User: A tryptophan on a loop stands out at this site on the target, a Nudix hydrolase domain-containing protein from Campylobacterales. How does the starting nanobody meet it?

Target: MASLVKAYGIVPYYVKGDDIKILLCKSVASKDRWGCLKGTKTRNETAYECAKREFFEESSISVDVALFEEYFEQLNDDKDVGVWLVNFKNIENIEKYFINDTLKEQYLSWENSKVKFFSLNNLPKIKKKQQDLINEIKDFLKSKNLHH

Nanobody: QVQLVESGGGSVQAGGSLRLSCAASGYTFSIRSLGWFRQAPGKEREGVAALNIRKGRTYYADSVKGRFTVSLDNAKNTVYLQMNSLKPEDTALYYCAAQDIVLDPNGKEVIQTYWGQGTQVTVSA

Backbone model:
């Protein structure tokens, strides 16, 4: 049996009024589907370290693992995907990285064509192997903030 | 500071080939990525090909896959873009670019991007 490959990442979110937005990326190889900022774990790091490292590599934003909230995963045939939620209100000076909810070009990893926040009520097309993961995150965030 | 100088641009007929070179000087210690971008008149700049140094992976825009190849010669600090089967729609100003991980005065890691001046590629029908 082949070894199971694991990828880890972060899904930032923020609340604006009654709206909740999550950060997604579109790779240069993808036509029209978006996914999480994540990457494959190496043997000399923890899953938390992998998620932080891959997020920094793709967004230029360094997120302290102490800020990681709930964990979600989707098991796939070739690669499992695990992500932590992070509330971006807890990150100092986060606004310098974005314009109109879009990561400024100077911070963008060139493996991605765009990194952008999307309202949970208007999500883009999601990569099929991450669709269930994003649905679970959406349901969780809406339930968590139902009474605000 | 890293300086990037492109060369190898020019005019070629459709179906032809060109090889762009980008010589890096000013030496960096933690380059994350090297890449090629292009901008046609009246259009936004777009990524063409990139090499992530740590991952050892290359990435290509769909419009150039199978025709263009990015490579790196570490000994010469030079990145190349081999362009085959050129089409008129490949006509553009081509830029070499690099992303470096540096420390700001407070010791925090930040990404700094360096751009070359560009080299013109013109593909006639």
């Amino acid at each position: 049996m082949a070894s199971l490959v694991k990828a880890y990442g972060i899904v930032p979110y923020y609340v604006k009024g009654d709206d909740i937005k999550i950060l997604l990326c579109k790779s240069v190889a993808s036509k029209d589907r978006w996914g999480c900022l994540k990457g494959t774990k190496t043997r000399n790091e923890t899953a938390y370290e992998c998620a932080k490292r891959e997020f920094f590599e793709e967004s230029s934003i360094s997120v302290d693992v102490a800020l990681f909230e709930e964990y979600f995963e989707q098991l796939n045939d070739d690669k499992d995907v695990g992500v932590w939620l992070v509330n971006f209100k807890n990150i100092e000076n986060i606004e310098k990285y974005f314009i109109n909810d879009t990561l400024k070009e100077q911070y963008l990893s060139w493996e991605n064509s765009k990194v952008k926040f999307f309202s949970l009520n208007n999500l883009p097309k999601i990569k099929k192997k991450q669709q269930d993961l994003i649905n679970e995150i959406k349901d969780f965030l809406k339930s968590k903030n139902l009474h605000h | 500071q890293v300086q990037l100088v492109e060369s190898g641009g020019g005019s070629v007929q459709a179906g032809g080939s060109l090889r762009l070179s980008c010589a890096a000087s000013g030496y960096t210690f933690s380059i994350r990525s090297l890449g090629w971008f292009r901008q046609a008149p009246g259009k936004e700049r777009e990524g063409v090909a990139a090499l992530n140094i740590r991952k050892g992976r290359t990435y290509y825009a769909d419009s150039v896959k199978g025709r263009f190849t990015v490579s790196l010669d570490n000994a010469k600090n030079t990145v190349y873009l081999q362009m085959n089967s050129l089409k008129p729609e490949d006509t553009a100003l081509y830029y070499c670019a690099a992303q470096d991980i540096v420390l700001d005065p407070n010791g925090k890691e930040v990404i700094q991007t360096y751009w070359g001046q560009g080299t013109q590629v013109t593909v006639s029908a």

Model: The structures and binding outcomes here are all computed, not measured. With each chain numbered sequentially, that residue is the target's Trp110, surrounded by the binder's Ser33, Phe37, Ala50, Ala97 and Gln99. Nearby, a target helix presents Phe56 to CDR3, and Glu54 and Glu57 to basic CDR2 residues. Each mutant is compared with the template, meaning the best design so far.

User: What happens with glycine in place of the binder's Ile111?

Model: Predicted affinity is lower. Ile111, in CDR3, rests against the target's Phe56 and Ser60, and the mutant has no reliable pose. Glycine probably gives up a useful nonpolar surface and loosens the loop.

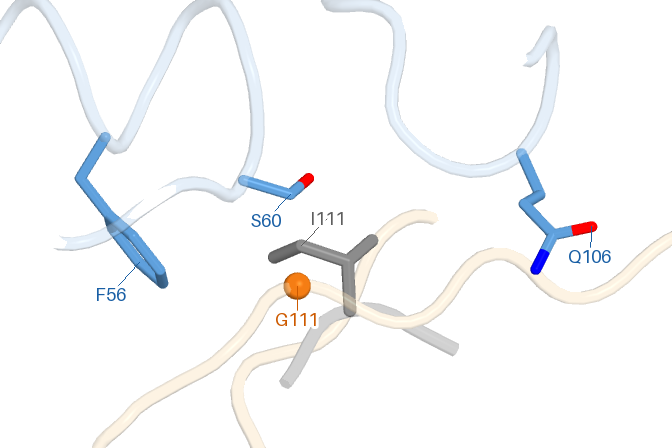
Glycine in place of Ile111 near Phe56 and Ser60, with the old side chain gray, the new residue orange and the target blue. These views use one predicted model apiece and draw its polar contacts as dashes; the description keeps to bonds found in a majority of the models.

User: And glutamate in place of Tyr59, with tryptophan in place of Gln99?

Model: The pair gives far lower predicted affinity. In the template, CDR2's Tyr59 lies against the target's Glu111, while CDR3's Gln99 touches Trp110 and hydrogen-bonds to the Leu108 backbone. The mutant cannot be placed with confidence. Charge repulsion at 59 or crowding at 99 could be responsible.

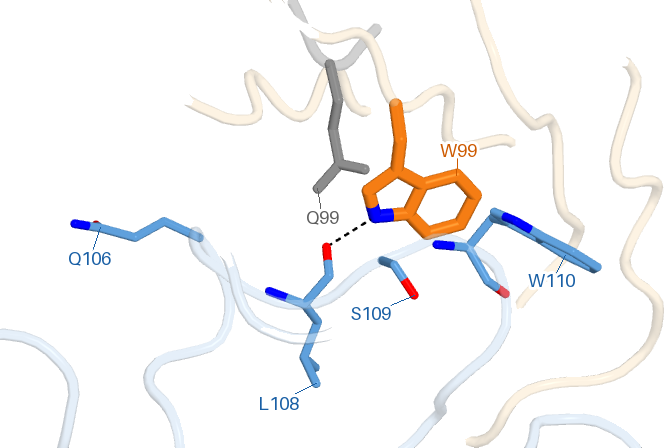
Tryptophan in place of Gln99, near the target's Leu108 and Trp110.

User: What about arginine in place of Gln99?

Model: Predicted affinity is higher, and this mutant becomes the template. Arginine keeps the contacts with the target's Trp110 and Leu108 and adds a hydrogen bond to the Gln106 backbone. Its reach and extra donors seem to suit this loop, although the binder's Arg32 loses a hydrogen bond to the target's Glu57 backbone.

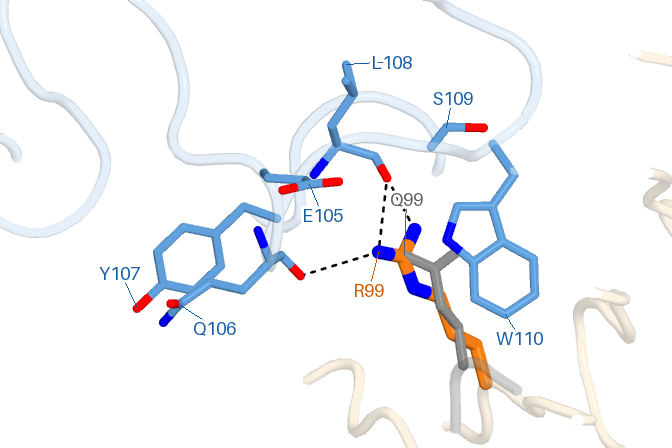
Arginine in place of Gln99, beside the target's Gln106, Leu108 and Trp110.

User: How does arginine in place of Tyr59 fare?

Model: It lowers predicted affinity. Tyrosine now lies against the target's Val28 and Glu111, whereas arginine retains only Val28 and forms no salt bridge. The binder's Asn52 gains a hydrogen bond to Glu111, but apparently that cannot replace the ring's packing.

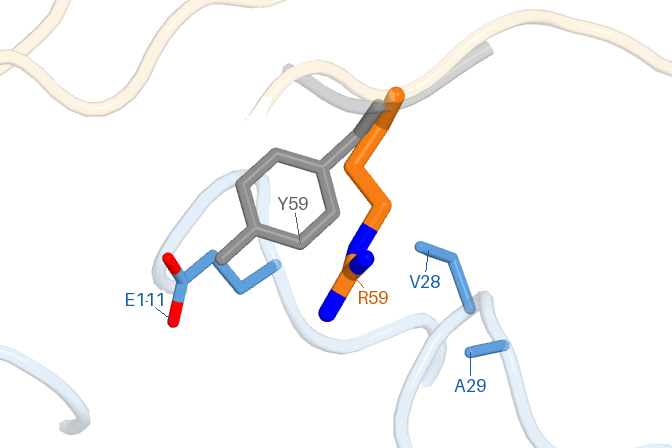
Arginine in place of Tyr59, near the target's Val28 and Glu111.

User: Suppose we take lysine in place of Gly56 and isoleucine in place of Thr113?

Model: Predicted affinity comes out higher, so both swaps enter the template. Position 56, in CDR2, makes no lasting contact either way. CDR3's position 113 still meets the target's Trp110, now with a more hydrophobic side chain, which may help. Meanwhile, the binder's Arg99 trades its hydrogen bonds to Gln106 and Leu108 for ones to the target's Ser60 and Glu57 backbone, and Asn52 bonds to Glu111. Neither swap can be credited alone.

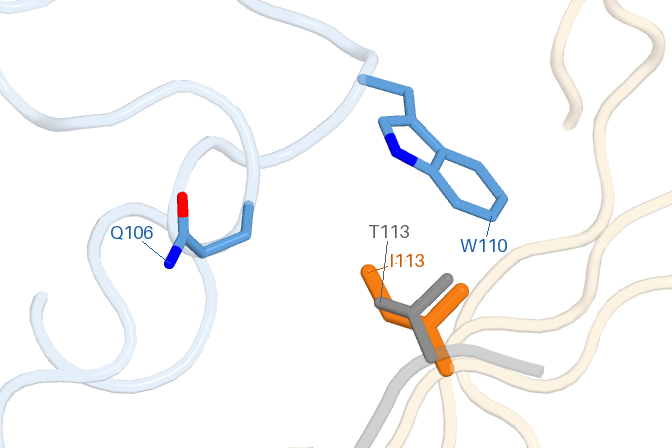
Isoleucine in place of Thr113, by the target's Gln106 and Trp110.

User: What does leucine in place of Ile101 do?

Model: This mutant has lower predicted affinity. Isoleucine in CDR3 sits against the target's Phe56, but leucine only grazes it, and the binder's Arg32 loses a salt bridge to Glu57. Since the two are isomers, shape is the likely cause.

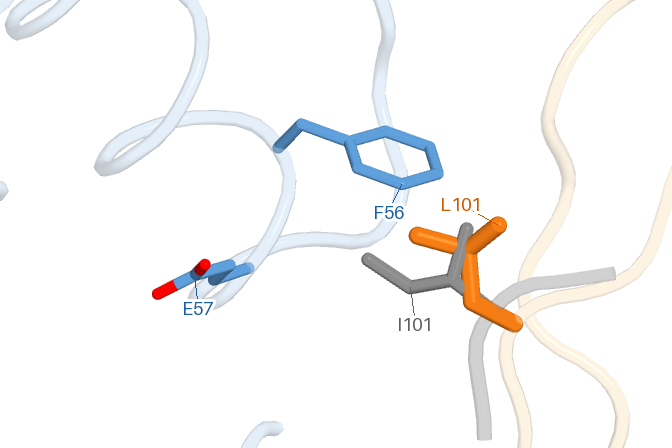
Leucine in place of Ile101, near the target's Phe56 and Glu57.

User: And phenylalanine in place of Leu34, with glutamine in place of Tyr59?

Model: Together they lower predicted affinity. Position 34, in CDR1, hardly reaches the target's Trp110 in either form, and glutamine keeps tyrosine's partners, Val28 and Glu111. The contacts leave the drop unexplained, though losing the ring would fit the earlier results at 59.

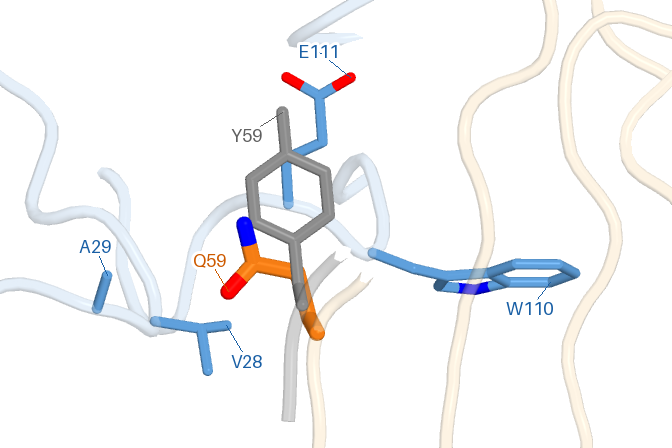
Glutamine in place of Tyr59, near the target's Val28 and Glu111.

User: What comes of leucine in place of Arg32?

Model: Higher predicted affinity, and a new template. This CDR1 residue exchanges a salt bridge with the target's Glu57 for packing against it, while the binder's Arg99 loses hydrogen bonds to Ser60 and the Tyr107 backbone. The contacts offer no clear reason for the gain. Perhaps, with the binder's Arg54 and Arg99 already near Glu57, another positive charge is surplus.

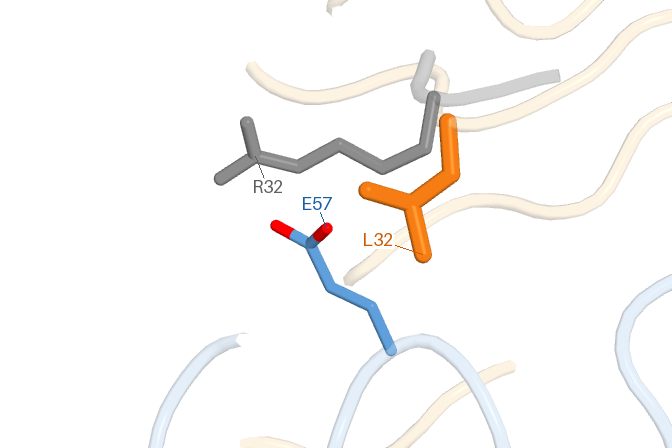
Leucine in place of Arg32, beside the target's Glu57.

User: How about methionine in place of Ala97 and tyrosine in place of the binder's Val110?

Model: Predicted affinity is far lower. Both lie in CDR3. Ala97 touches the target's Trp110, but methionine meets Gln106 instead, and the nanobody shifts. Its Ser33 and Phe37 leave Trp110, with Phe37 moving to Glu105 and Gln106. Binder position 110 only brushes Phe56 before and after, so I suspect crowding by methionine, though that swap is not isolated.

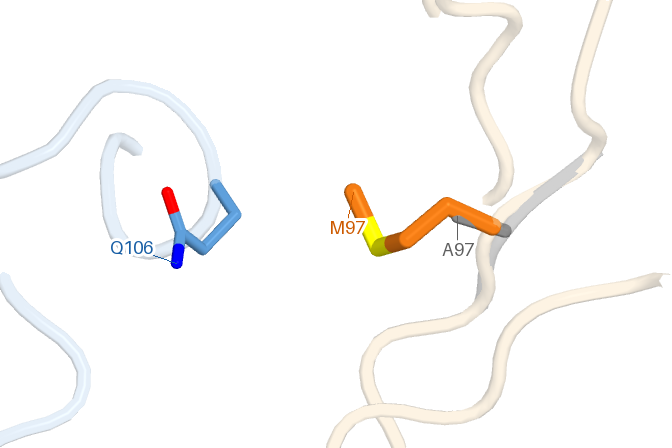
Methionine in place of Ala97 near the target's Gln106, with the old binder laid onto the new pose.

User: What of histidine in place of Arg54, with phenylalanine in place of Ile113?

Model: Far lower predicted affinity results. CDR2's Arg54 forms a salt bridge with the target's Glu57 and rests against Arg53 despite their like charges. Histidine, shorter and mostly neutral, holds neither. Phenylalanine keeps isoleucine's contacts with Gln106 and Trp110. The missing bridge is the visible loss, but the bulkier ring could also cost something.

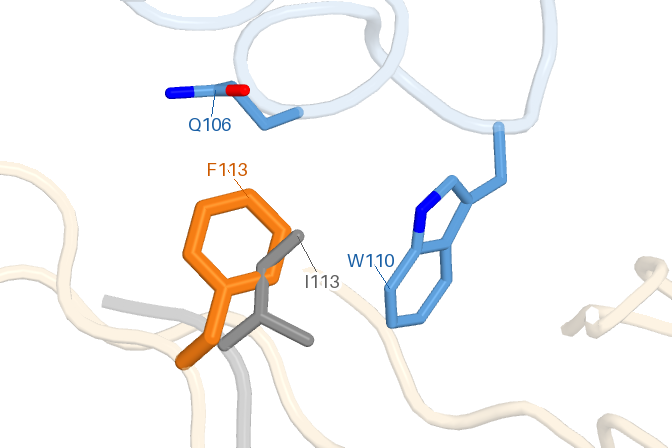
Phenylalanine in place of Ile113, by the target's Gln106 and Trp110.

User: And tyrosine in place of Leu34, with isoleucine in place of Asn52?

Model: Predicted affinity is higher with this pair, and both are carried forward. CDR2's position 52 goes from hydrogen bonding with the target's Glu111 to packing against it, while 34 stays at the fringe of Trp110. The binder's Arg99 regains its bond to Ser60, and Ser33 loses touch with Trp110. Isoleucine may suit the nonpolar stem of the glutamate, but the swaps' effects cannot be separated.

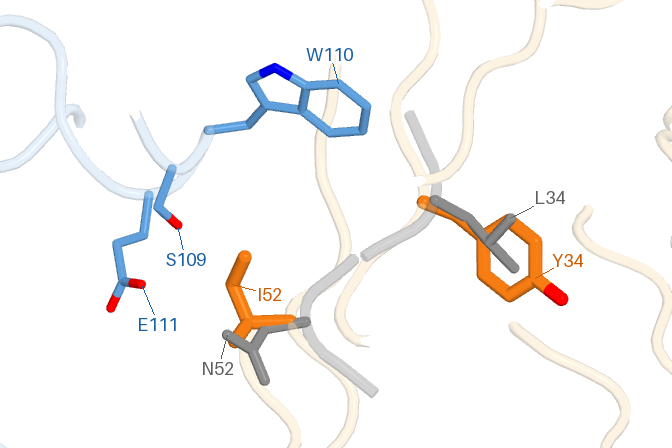
Isoleucine in place of Asn52 and tyrosine in place of Leu34, near the target's Trp110 and Glu111.

User: What about valine in place of Lys55 and isoleucine in place of the binder's Val110?

Model: Predicted affinity is about the same, so the template stays. CDR2's Lys55 forms salt bridges with the target's Glu54, Glu58 and Glu111, and valine has no stable contact. Position 110 still just skims Phe56. Those bridges may barely repay the cost of shedding water, or the other swap may offset their loss.

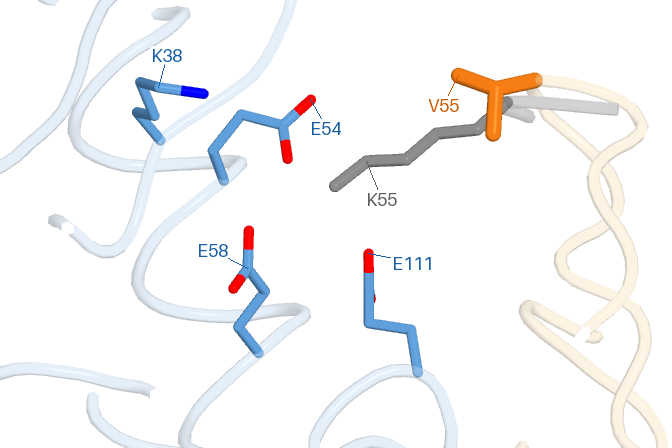
Valine in place of Lys55, near the target's Glu54, Glu58 and Glu111.

User: How does proline in place of the binder's Ile111 do?

Model: Predicted affinity ends up lower. Proline still touches the target's Phe56 and Ser60, so the partners alone do not explain it. Taken with the glycine mutant, this suggests that isoleucine's bulk or backbone preference matters.

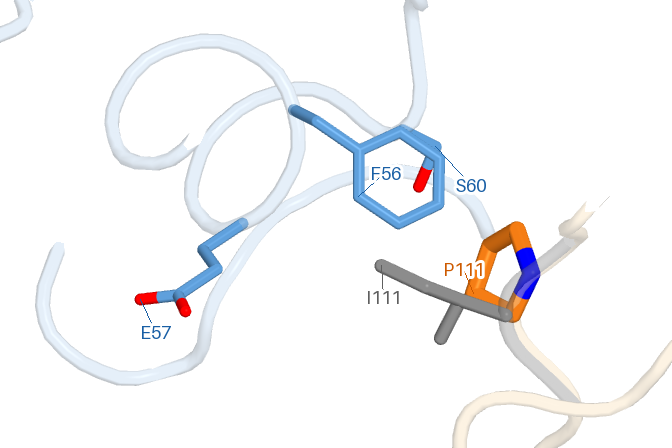
Proline in place of Ile111, by the target's Phe56 and Ser60.

User: And leucine in place of Arg99, with valine in place of Ile113?

Model: This mutant's predicted affinity is far lower. Both new residues touch the target's Trp110, but leucine loses arginine's hydrogen bonds to Ser60 and the Glu57 backbone, along with its Ser109 contact. The shorter valine no longer reaches Gln106. Either loss may contribute.

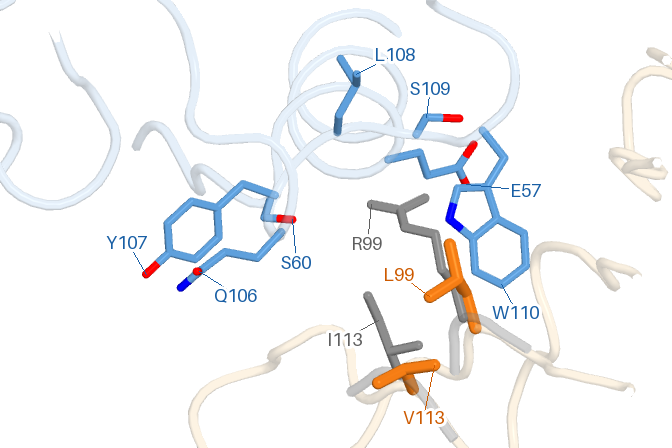
Leucine in place of Arg99 and valine in place of Ile113, near the target's Glu57, Ser60, Gln106 and Trp110.

User: What happens with isoleucine in place of Ala97 and leucine in place of Arg99?

Model: Again, predicted affinity is far lower. Both original residues touch the target's Trp110, and no dependable pose emerges for the mutant. Leucine's side chain cannot make arginine's hydrogen bonds, and isoleucine may overfill the space at 97, but neither swap is tested alone.

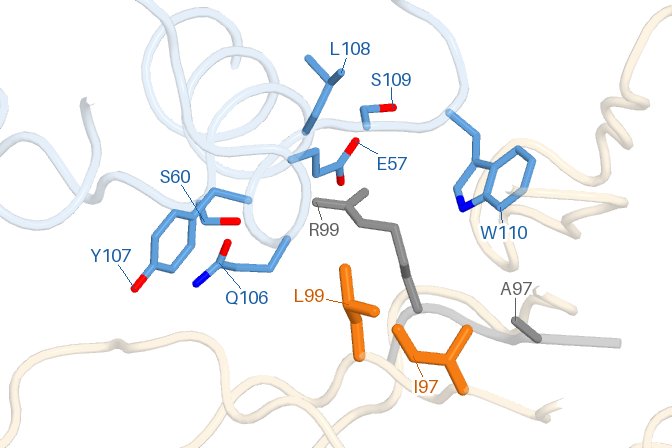
Isoleucine in place of Ala97 and leucine in place of Arg99, near the target's Glu57, Ser60 and Trp110.

User: Which design is best overall?

Model: The template carrying Leu32, Tyr34, Ile52, Lys56, Arg99 and Ile113. Its predicted affinity is far higher than the starting nanobody's, and its interface is modelled with confidence.

Final sequence: QVQLVESGGGSVQAGGSLRLSCAASGYTFSILSYGWFRQAPGKEREGVAALIIRKKRTYYADSVKGRFTVSLDNAKNTVYLQMNSLKPEDTALYYCAARDIVLDPNGKEVIQIYWGQGTQVTVSA

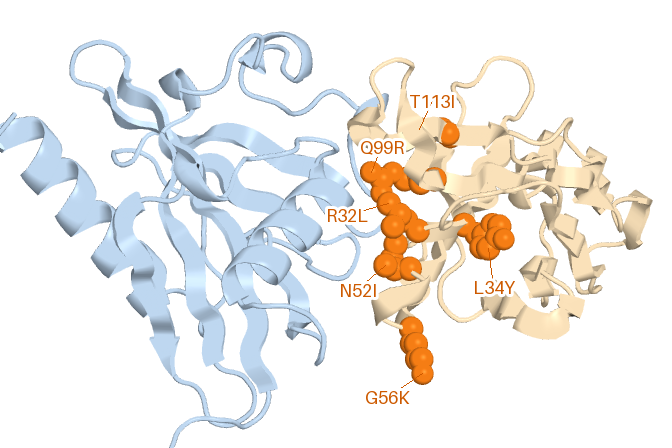
The final complex, target pale blue and binder pale orange, with side chains that differ from the start as orange spheres.

User: So what does this target want from a binder?

Model: The predictions favor a snug, largely nonpolar cradle for the target's Trp110, built from the binder's Phe37, small Ala50 and Ala97, and Ile113. Arginine suits position 99, where it touches that ring and hydrogen-bonds to the target's helix. The target's Phe56 is best met by isoleucines at binder positions 101 and 111.

Around the glutamates, charge seems useful only in places. The binder's Arg54 appears worth keeping for Glu57, whereas leucine beats arginine at 32 and Lys55 may be dispensable. Tyr59 and Ile52 supply packing against the target's Glu111.

The predictions argue against reshaping the isoleucines on Phe56 or removing the ring at 59. On evidence from paired swaps only, they also discourage enlarging Ala97 or putting a purely hydrophobic side chain at 99.